# Nanobody design against a helical face of Acinetobacter KdpE

The surface covered by this nanobody was a largely helical patch of KdpE, the transcriptional regulator of the KDP operon in Acinetobacter. It mixed acidic and polar side chains with exposed hydrophobic ones, and had a loop tryptophan at one edge. Every structure and outcome described here was computed, and nothing was measured experimentally.

Target sequence: MPEQNVSTSSMTNVLIIDDETQIRKFLDIALRAQGYKTLLAENGQKGLEILALHGADLVILDLGLPDLDGAEVLAELRVWSHVPVIVLSVRSREEEKVKLLDAGAQ

Starting nanobody: QVQLVESGGGLVQPGGSLRLSCAASRSLSDAVFAGWYRQAPGKERESVASHFKTLGLFYADSVKGRFTISRDNAKNTVYLQMNSLKPEDTAVYYCTTKRRGAPDASWGQGTQVTVSS

Structure prediction before any mutation:
């Protein structure tokens, strides 16, 4: 089984869980331009699997997922992870994107 | 850490059944995730069935209604019951588990399933 030494990554790894392709692509491009590495999931189940298998330093979670209530995704990942989570809601989605980009100058 | 050993694979005719077993070297009672993945020649590894501690069971669309994941904590074993097997189910099947607090999931070495007439 071929394996890379994943412990050598120095970049902050951000998991994006959002079912809207345009939002995922926007966040992917914006975060990578700020020096982050991204992992992408189009639904809650895949997001939880990626987090369990690969981990992440930050999760951006959309509550409007097609397969699961976003709050249920958050509750499940909190059983086994303390990873910081930024929650996107319909009302504050645009504002959260702006905040993330401003903070990404970090 | 945890060692996982898959067994139960083999050659089977279309429409047949197999039950895969994944024996763990340590207790699975604190496992927060268990799953089965498969990799066919020339393809990427894909999720087949998953068991999340709180959310329950999930299956790939291609196997829904035909495959069932389960586990027996007393035997430290995760199972995959595979019914109505098709040639496209041919792959190496891998078991994985994630324990609370572990940095990485554990993986087995895989067991070959071949569905052919």
């Amino acid at each position: 089984m071929p394996e890379q030494n994943v412990s050598t990554s120095s970049m902050t790894n951000v998991l994006i869980i959002d079912d809207e392709t345009q939002i995922r692509k926007f966040l992917d491009i914006a975060l990578r331009a700020q020096g982050y590495k991204t992992l992408l999931a189009e639904n809650g189940q895949k997001g939880l699997e990626i987090l369990a298998l690969h981990g992440a330093d930050l999760v951006i979670l959309d509550l409007g997922l097609p397969d699961l209530d976003g709050a249920e995704v958050l509750a499940e990942l909190r059983v086994w992870s303390h990873v910081p989570v930024i929650v996107l809601s319909v009302r504050s989605r645009e504002e959260e994107k702006v905040k993330l980009l401003d903070a990404g100058a970090q | 850490q945890v060692q996982l050993v898959e067994s139960g694979g083999g050659l089977v005719q279309p429409g047949g059944s197999l039950r895969l077993s994944c024996a763990a070297s340590r207790s699975l009672s604190d496992a927060v995730f268990a799953g089965w993945y498969r990799q066919a020649p020339g393809k990427e590894r894909e999720s087949v069935a998953s068991h999340f501690k709180t959310l329950g069971l999930f299956y790939a669309d291609s196997v829904k209604g035909r495959f069932t994941i389960s586990r027996d904590n007393a035997k430290n074993t995760v199972y995959l019951q595979m019914n109505s097997l098709k040639p496209e189910d041919t792959a190496v099947y891998y078991c994985t588990t994630k324990r609370r607090g572990a940095p990485d999931a554990s993986w087995g070495q895989g067991t070959q399933v071949t569905v052919s007439s």

Numbering runs sequentially along each chain and follows no antibody scheme.

In the starting model, the target's Glu49 took hydrogen bonds from the nanobody's Tyr37, Ser47 and Ser50, while the CDR2 backbone bonded to the target's Glu76. The nanobody's Tyr37, Ala105 and Trp107 gathered around the target's Leu53. Each round made one or more changes to the working design, the best nanobody up to that point, and was judged against it.

## 1. Phe58Gln

Phe58, in CDR2 of the nanobody, rested against the target's Gln45 and Leu68. Following Phe58Gln, the target was predicted to be bound less well than by the working design, and the change was dropped.

The glutamine still touched Gln45 but no longer reached Leu68. It may have given up the ring's hydrophobic contact without earning a hydrogen bond in return. Nearby, the nanobody's Lys53 and Thr54 gained contact with the target's Val79 and Glu76, respectively, which was evidently not enough.

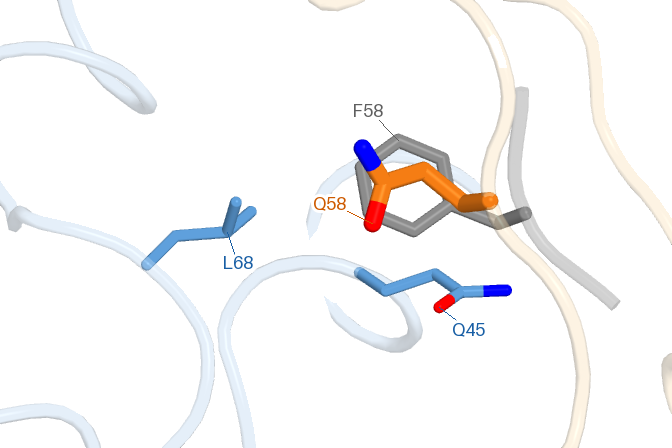
Phe58Gln beside the target's Gln45 and Leu68, with the old side chain in gray, the new one in orange and target residues in blue. Only one of the repeated predictions is pictured each time, with dashes for its possible hydrogen bonds; the description keeps to bonds found in a majority of the models.

## 2. Lys53Ile and Phe58Thr

Lys53 in CDR2 bonded to the target's Glu76 through its backbone, and Phe58 lay against the target's Gln45 and Leu68. When Lys53Ile and Phe58Thr were introduced together, the modelled complex was about as tight as before, so the working design stood.

Ile53 kept the backbone bond and added contact with the target's Val79, while Thr58 touched only Gln45. A hydrophobic gain at one position may have offset a loss at the other, but this round could not separate them.

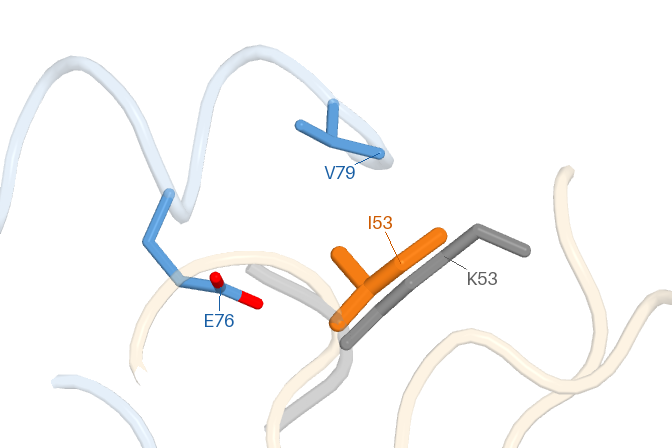
Lys53Ile with the target's Glu76 and Val79.

## 3. Phe33Gly

Phe33 in CDR1 covered the target's Glu49 and Ala52. The Phe33Gly change severely compromised predicted affinity and was discarded.

The nanobody could no longer be placed on the target with confidence. Alanine's small side chain leaves room for a ring to lie close to a helix, and removing the ring probably left that surface unfilled.

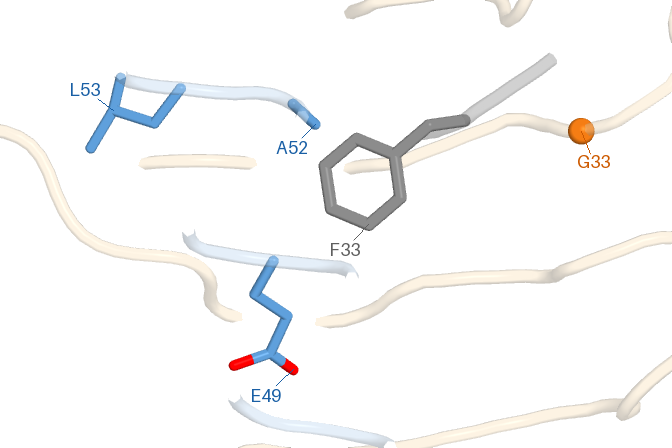
Phe33Gly near the target's Glu49, Ala52 and Leu53.

## 4. Phe52Arg and Phe58Tyr

In CDR2, Phe52 sat among the target's Leu48, Glu49 and Glu76, and Phe58 met the target's Gln45 and Leu68. Computed affinity after Phe52Arg and Phe58Tyr stood far below that of the working design, and neither was kept.

No reliable binding arrangement emerged. Arginine might seem suited to a site between glutamates, but it replaces the ring beside Leu48 with a flexible, charged group. That made it the likelier cause, since tyrosine only adds a hydroxyl, although neither change was tested alone.

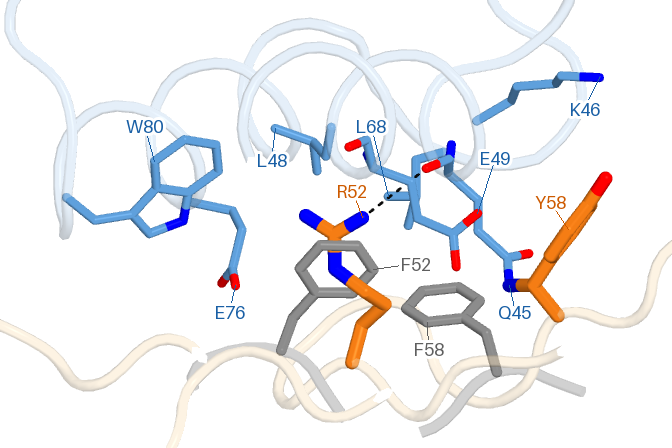
Phe52Arg and Phe58Tyr among target residues including Gln45, Leu48, Glu49, Leu68 and Glu76.

## 5. Phe33Gln

The CDR1 ring lying over the target's Glu49 and Ala52 was next exchanged for an amide. Following Phe33Gln, the target was expected to be bound far less well, and phenylalanine stayed.

The model again failed to settle on a trustworthy complex. Glutamine has length and can form hydrogen bonds, so the result suggested that this position needed a broad, nonpolar face.

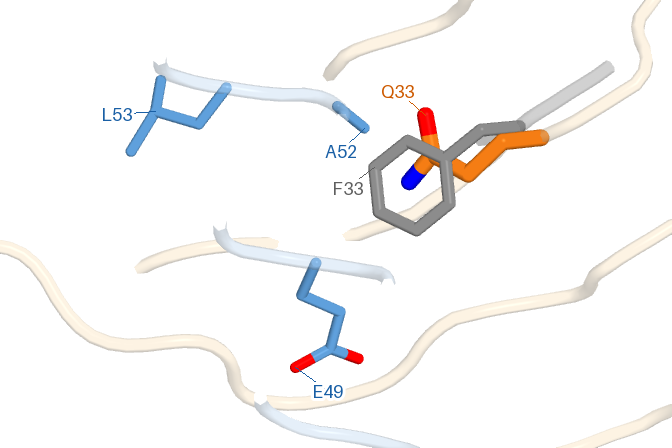
Phe33Gln near the target's Glu49, Ala52 and Leu53.

## 6. Leu55Phe

Leu55 in CDR2 leaned on the target's Glu76 and also bonded to it through the backbone. When Leu55Phe was introduced, the predicted complex was much weaker, and the change was rejected.

There was no dependable structure from which to read new contacts. Both residues are hydrophobic, so shape was the more likely problem: a larger, rigid ring may have kept the loop from approaching Glu76 closely.

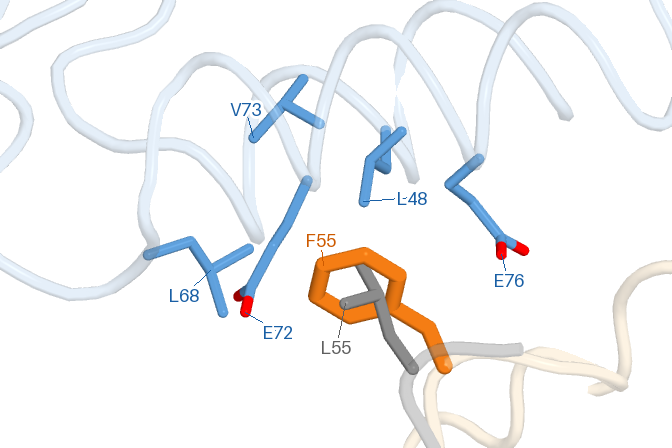
Leu55Phe with the target's Leu48, Leu68, Glu72, Val73 and Glu76.

## 7. Arg100Tyr

Arg100 in CDR3 made a hydrogen bond to the backbone of the target's Val79. The Arg100Tyr change left predicted affinity about the same, and the working design kept its arginine.

Tyrosine lost that bond and settled against the target's Trp80 instead. A polar contact seemed to have been traded for an aromatic one of similar worth.

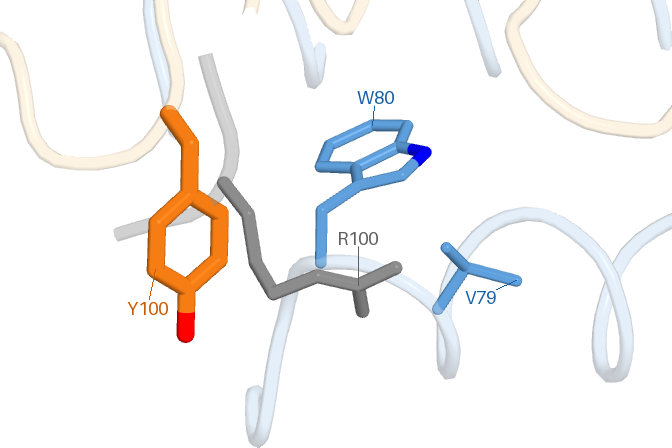
Arg100Tyr beside the target's Val79 and Trp80.

## 8. Asp104Val

Asp104 in CDR3 had no consistent contact with the target. Modelled affinity after Asp104Val stood above that of the working design, and the change was carried forward.

Valine nestled against the target's Leu53 and His54, and the neighboring Ala105 of the nanobody formed a backbone-to-backbone hydrogen bond with the target's Ala52. The nanobody's Lys53 and Lys98 also gained contact with the target's Val79 and Trp80, respectively. Aspartate is costly to strip of water beside a leucine, so a small hydrophobic side chain probably let CDR3 lie closer to the helix.

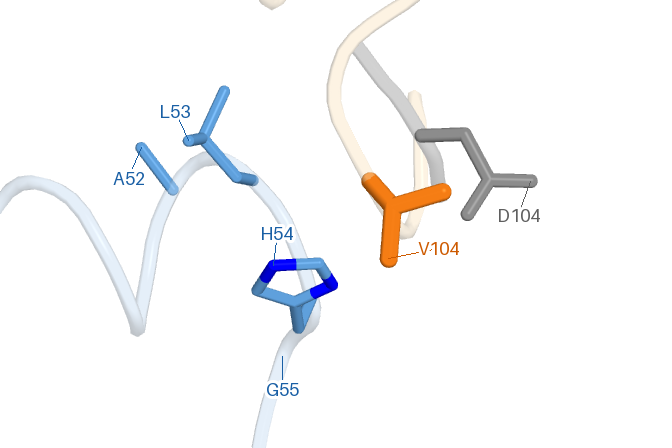
Asp104Val with the target's Ala52, Leu53, His54 and Gly55.

## 9. Lys53Ile

In the new working design, Lys53 of CDR2 touched the target's Val79 as well as bonding to Glu76 through its backbone. Following Lys53Ile, now made alone, the target was predicted to be bound better, and the change joined Val104 in the working design.

Isoleucine had the same partners, so the contacts alone did not explain the gain. A branched hydrocarbon may fit against valine better than a flexible lysine does. The neutral result in round 2 could have reflected either the accompanying Phe58Thr or the absence of Val104.

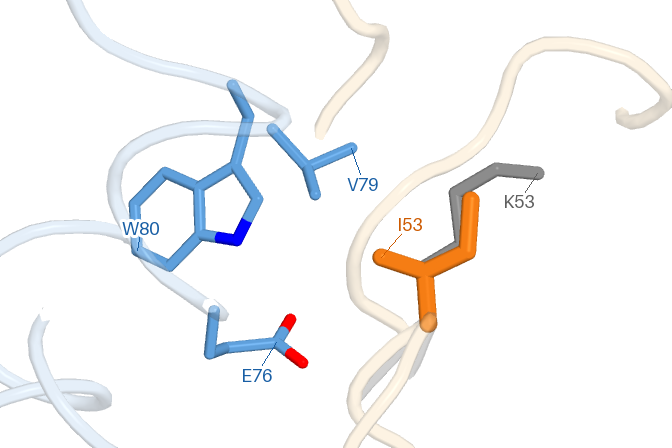
Lys53Ile with the target's Glu76, Val79 and Trp80.

## 10. Leu55Arg

Leu55 in CDR2 still met the target's Glu76 with both side chain and backbone. When Leu55Arg was introduced, the computed complex was weaker, and leucine was retained.

Arginine touched the target's Leu68 and Glu76, but the backbone bonds from nanobody positions 53, 54 and 55 to Glu76 disappeared, as did the contact between Ile53 and the target's Val79. New contacts from the nanobody's Phe52 to the target's Ala52 and Trp80, and from Thr54 to Val79, did not compensate. The longer side chain appeared to shift the loop, costing more than a positive charge near glutamate could repay.

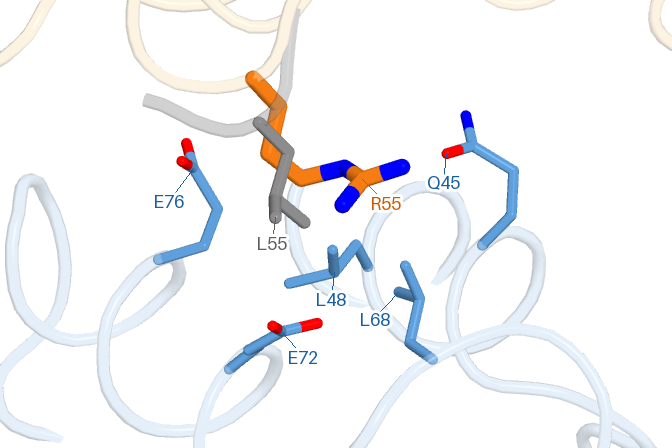
Leu55Arg among the target's Gln45, Leu48, Leu68, Glu72 and Glu76.

## 11. Phe33Lys

Here lysine replaced the CDR1 phenylalanine that covered the target's Glu49 and Ala52. The Phe33Lys change sharply reduced predicted affinity and was not kept.

No convincing bound structure was obtained, despite the chance to pair with Glu49. Taken with the glycine and glutamine results, this pointed to the ring's bulk and nonpolar surface as what the site required.

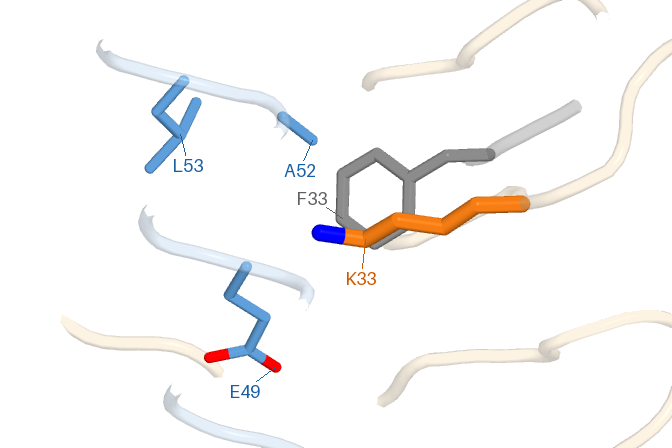
Phe33Lys near the target's Glu49, Ala52 and Leu53.

## 12. Leu55Lys and Pro103Leu

Leu55 in CDR2 lay against and bonded to the target's Glu76, while Pro103 in CDR3 only grazed the target's Gly55. Expected affinity after Leu55Lys and Pro103Leu stood far below that of the working design, and both were discarded.

The nanobody's placement became too uncertain to interpret. Earlier substitutions at position 55 cast suspicion on the lysine, but losing proline's backbone constraint could also have contributed.

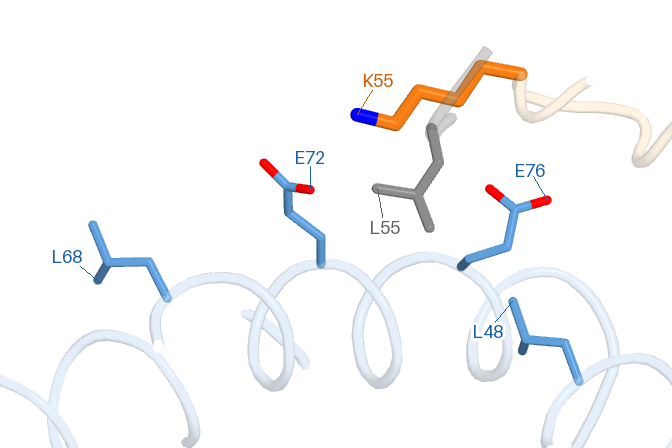
Leu55Lys with the target's Leu48, Leu68, Glu72 and Glu76.

## 13. Pro103Arg

Pro103 in CDR3 made only glancing contact with the target's Gly55. Following Pro103Arg, the target was predicted to be bound about as well as before, and the working design was unchanged.

Arginine merely brushed the target's Leu51 and Gly55. The nanobody's Phe33 and Phe52 both gained contact with the target's Trp80, and Phe52 with Gln45, without a clear benefit. Position 103 seemed too peripheral for this exchange to matter much.

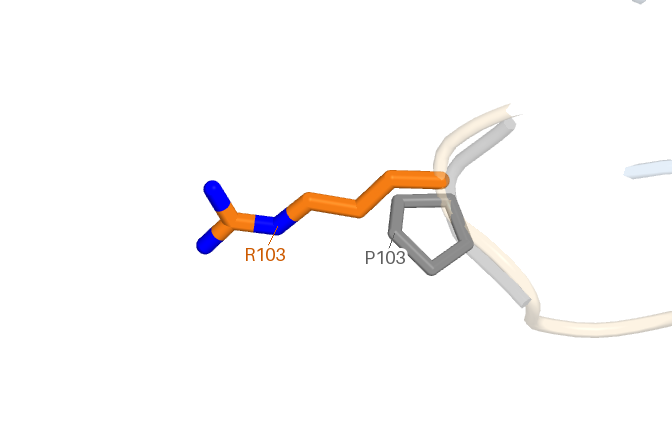
Pro103Arg, with no target residue close enough to be drawn.

## 14. Phe58Thr and Arg99Ser

Phe58 in CDR2 rested on the target's Gln45 and Leu68, whereas Arg99 in CDR3 had no lasting target contact. When Phe58Thr and Arg99Ser were introduced together, the modelled complex was tighter, and both entered the working design.

Thr58 gave up Leu68 but touched Gln45 and formed a hydrogen bond to it, a bond absent in rounds 1 and 2. The nanobody's Ser50 switched its hydrogen bond from the target's Glu49 to Gln45, Phe52 gained contact with Gln45 and Trp80, and Ile53 lost its backbone bond to Glu76.

Short hydroxyl side chains meeting the amide of Gln45 offered a plausible explanation. However, Ser99, though still out of contact, might have altered how CDR3 sat, so neither change could be credited alone.

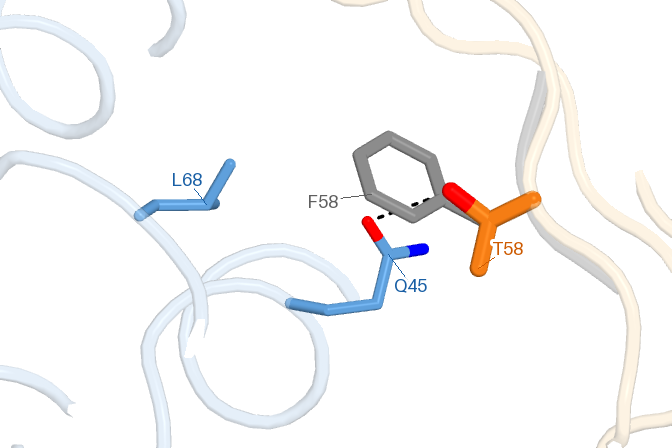
Phe58Thr beside the target's Gln45 and Leu68.

## 15. Pro103Arg

In the updated working design, Pro103 of CDR3 no longer touched the target consistently. The Pro103Arg change had little effect on computed affinity and was not adopted.

Arginine found no stable partner either, which supported the view that this position lay outside the main interface.

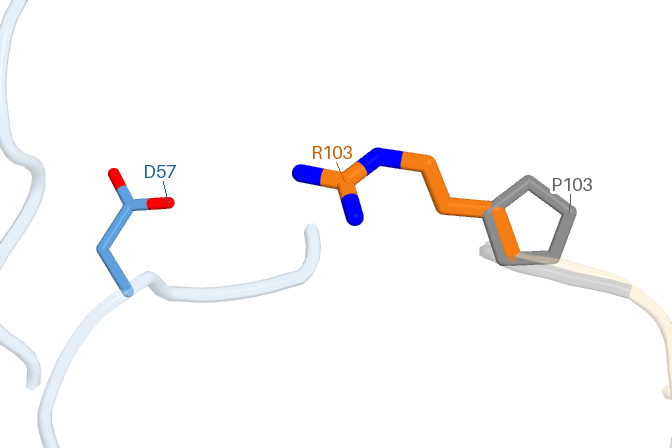
Pro103Arg with the target's Asp57.

## 16. Ala102Glu

Ala102 in CDR3 made no regular contact with the target. Predicted affinity after Ala102Glu stood roughly level with that of the working design, which kept its alanine.

Glutamate also stayed clear of the target, and its charge was presumably accommodated by solvent.

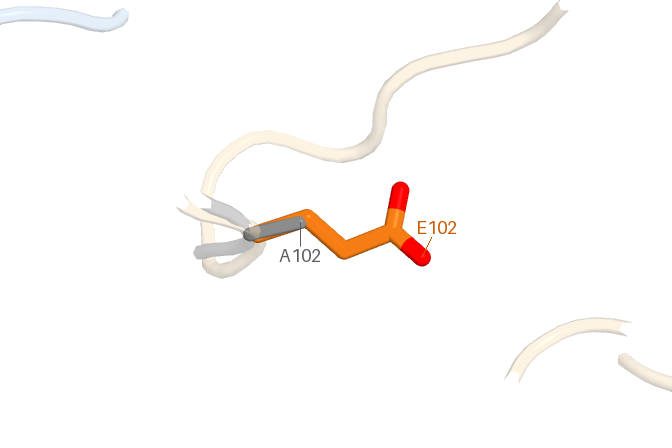
Ala102Glu, with no target residue near enough to be shown.

## The resulting design

The best design was the one from round 14, carrying Lys53Ile, Phe58Thr, Arg99Ser and Asp104Val. It was predicted to bind far better than the starting nanobody, and its interface was modelled with confidence.

Final nanobody: QVQLVESGGGLVQPGGSLRLSCAASRSLSDAVFAGWYRQAPGKERESVASHFITLGLTYADSVKGRFTISRDNAKNTVYLQMNSLKPEDTAVYYCTTKSRGAPVASWGQGTQVTVSS

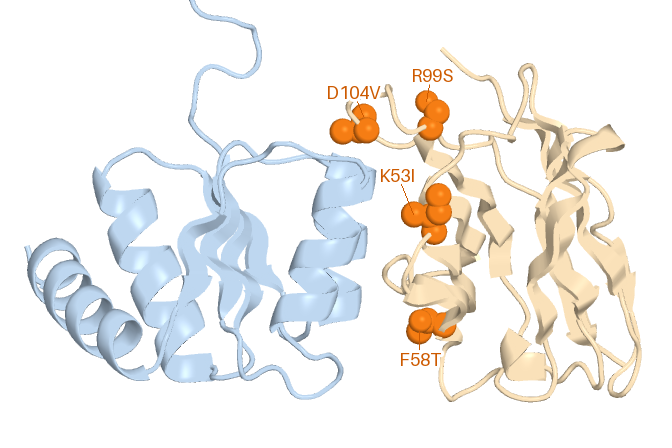
The whole final complex, with the target in pale blue, the nanobody in pale orange and the side chains that differ from the start as orange spheres.

## What the predictions favored for this target

The predictions favored aromatic rings at the center of the nanobody's interface. Phe33 covered the target's Ala52, and no replacement tried was tolerated. Phe52 spanned the target's Gln45, Leu48, Glu49, Ala52, Glu76 and Trp80, though its importance was tested only in a paired change.

Around that center, they favored branched hydrophobic side chains: Ile53 against the target's Val79, Val104 against the target's Leu53 and His54, and Leu55 beside the target's Leu68 and Glu76.

The target's polar groups were met by hydroxyls and backbone. Glu49 bonded to the nanobody's Tyr37 and Ser47, Glu76 to Thr54 and the CDR2 backbone, and Gln45 to Ser50 and Thr58, with the threonine's benefit seen only alongside Ser99. The nanobody's position 100 accepted arginine or tyrosine, and positions 102 and 103 offered no gain from the charged residues tried.

The predictions argued against removing the ring at position 33, enlarging Leu55, or keeping aspartate at position 104. They also discouraged adding positive charge simply because glutamates were nearby: every design with lysine or arginine at nanobody position 33, 52 or 55 was expected to bind less well.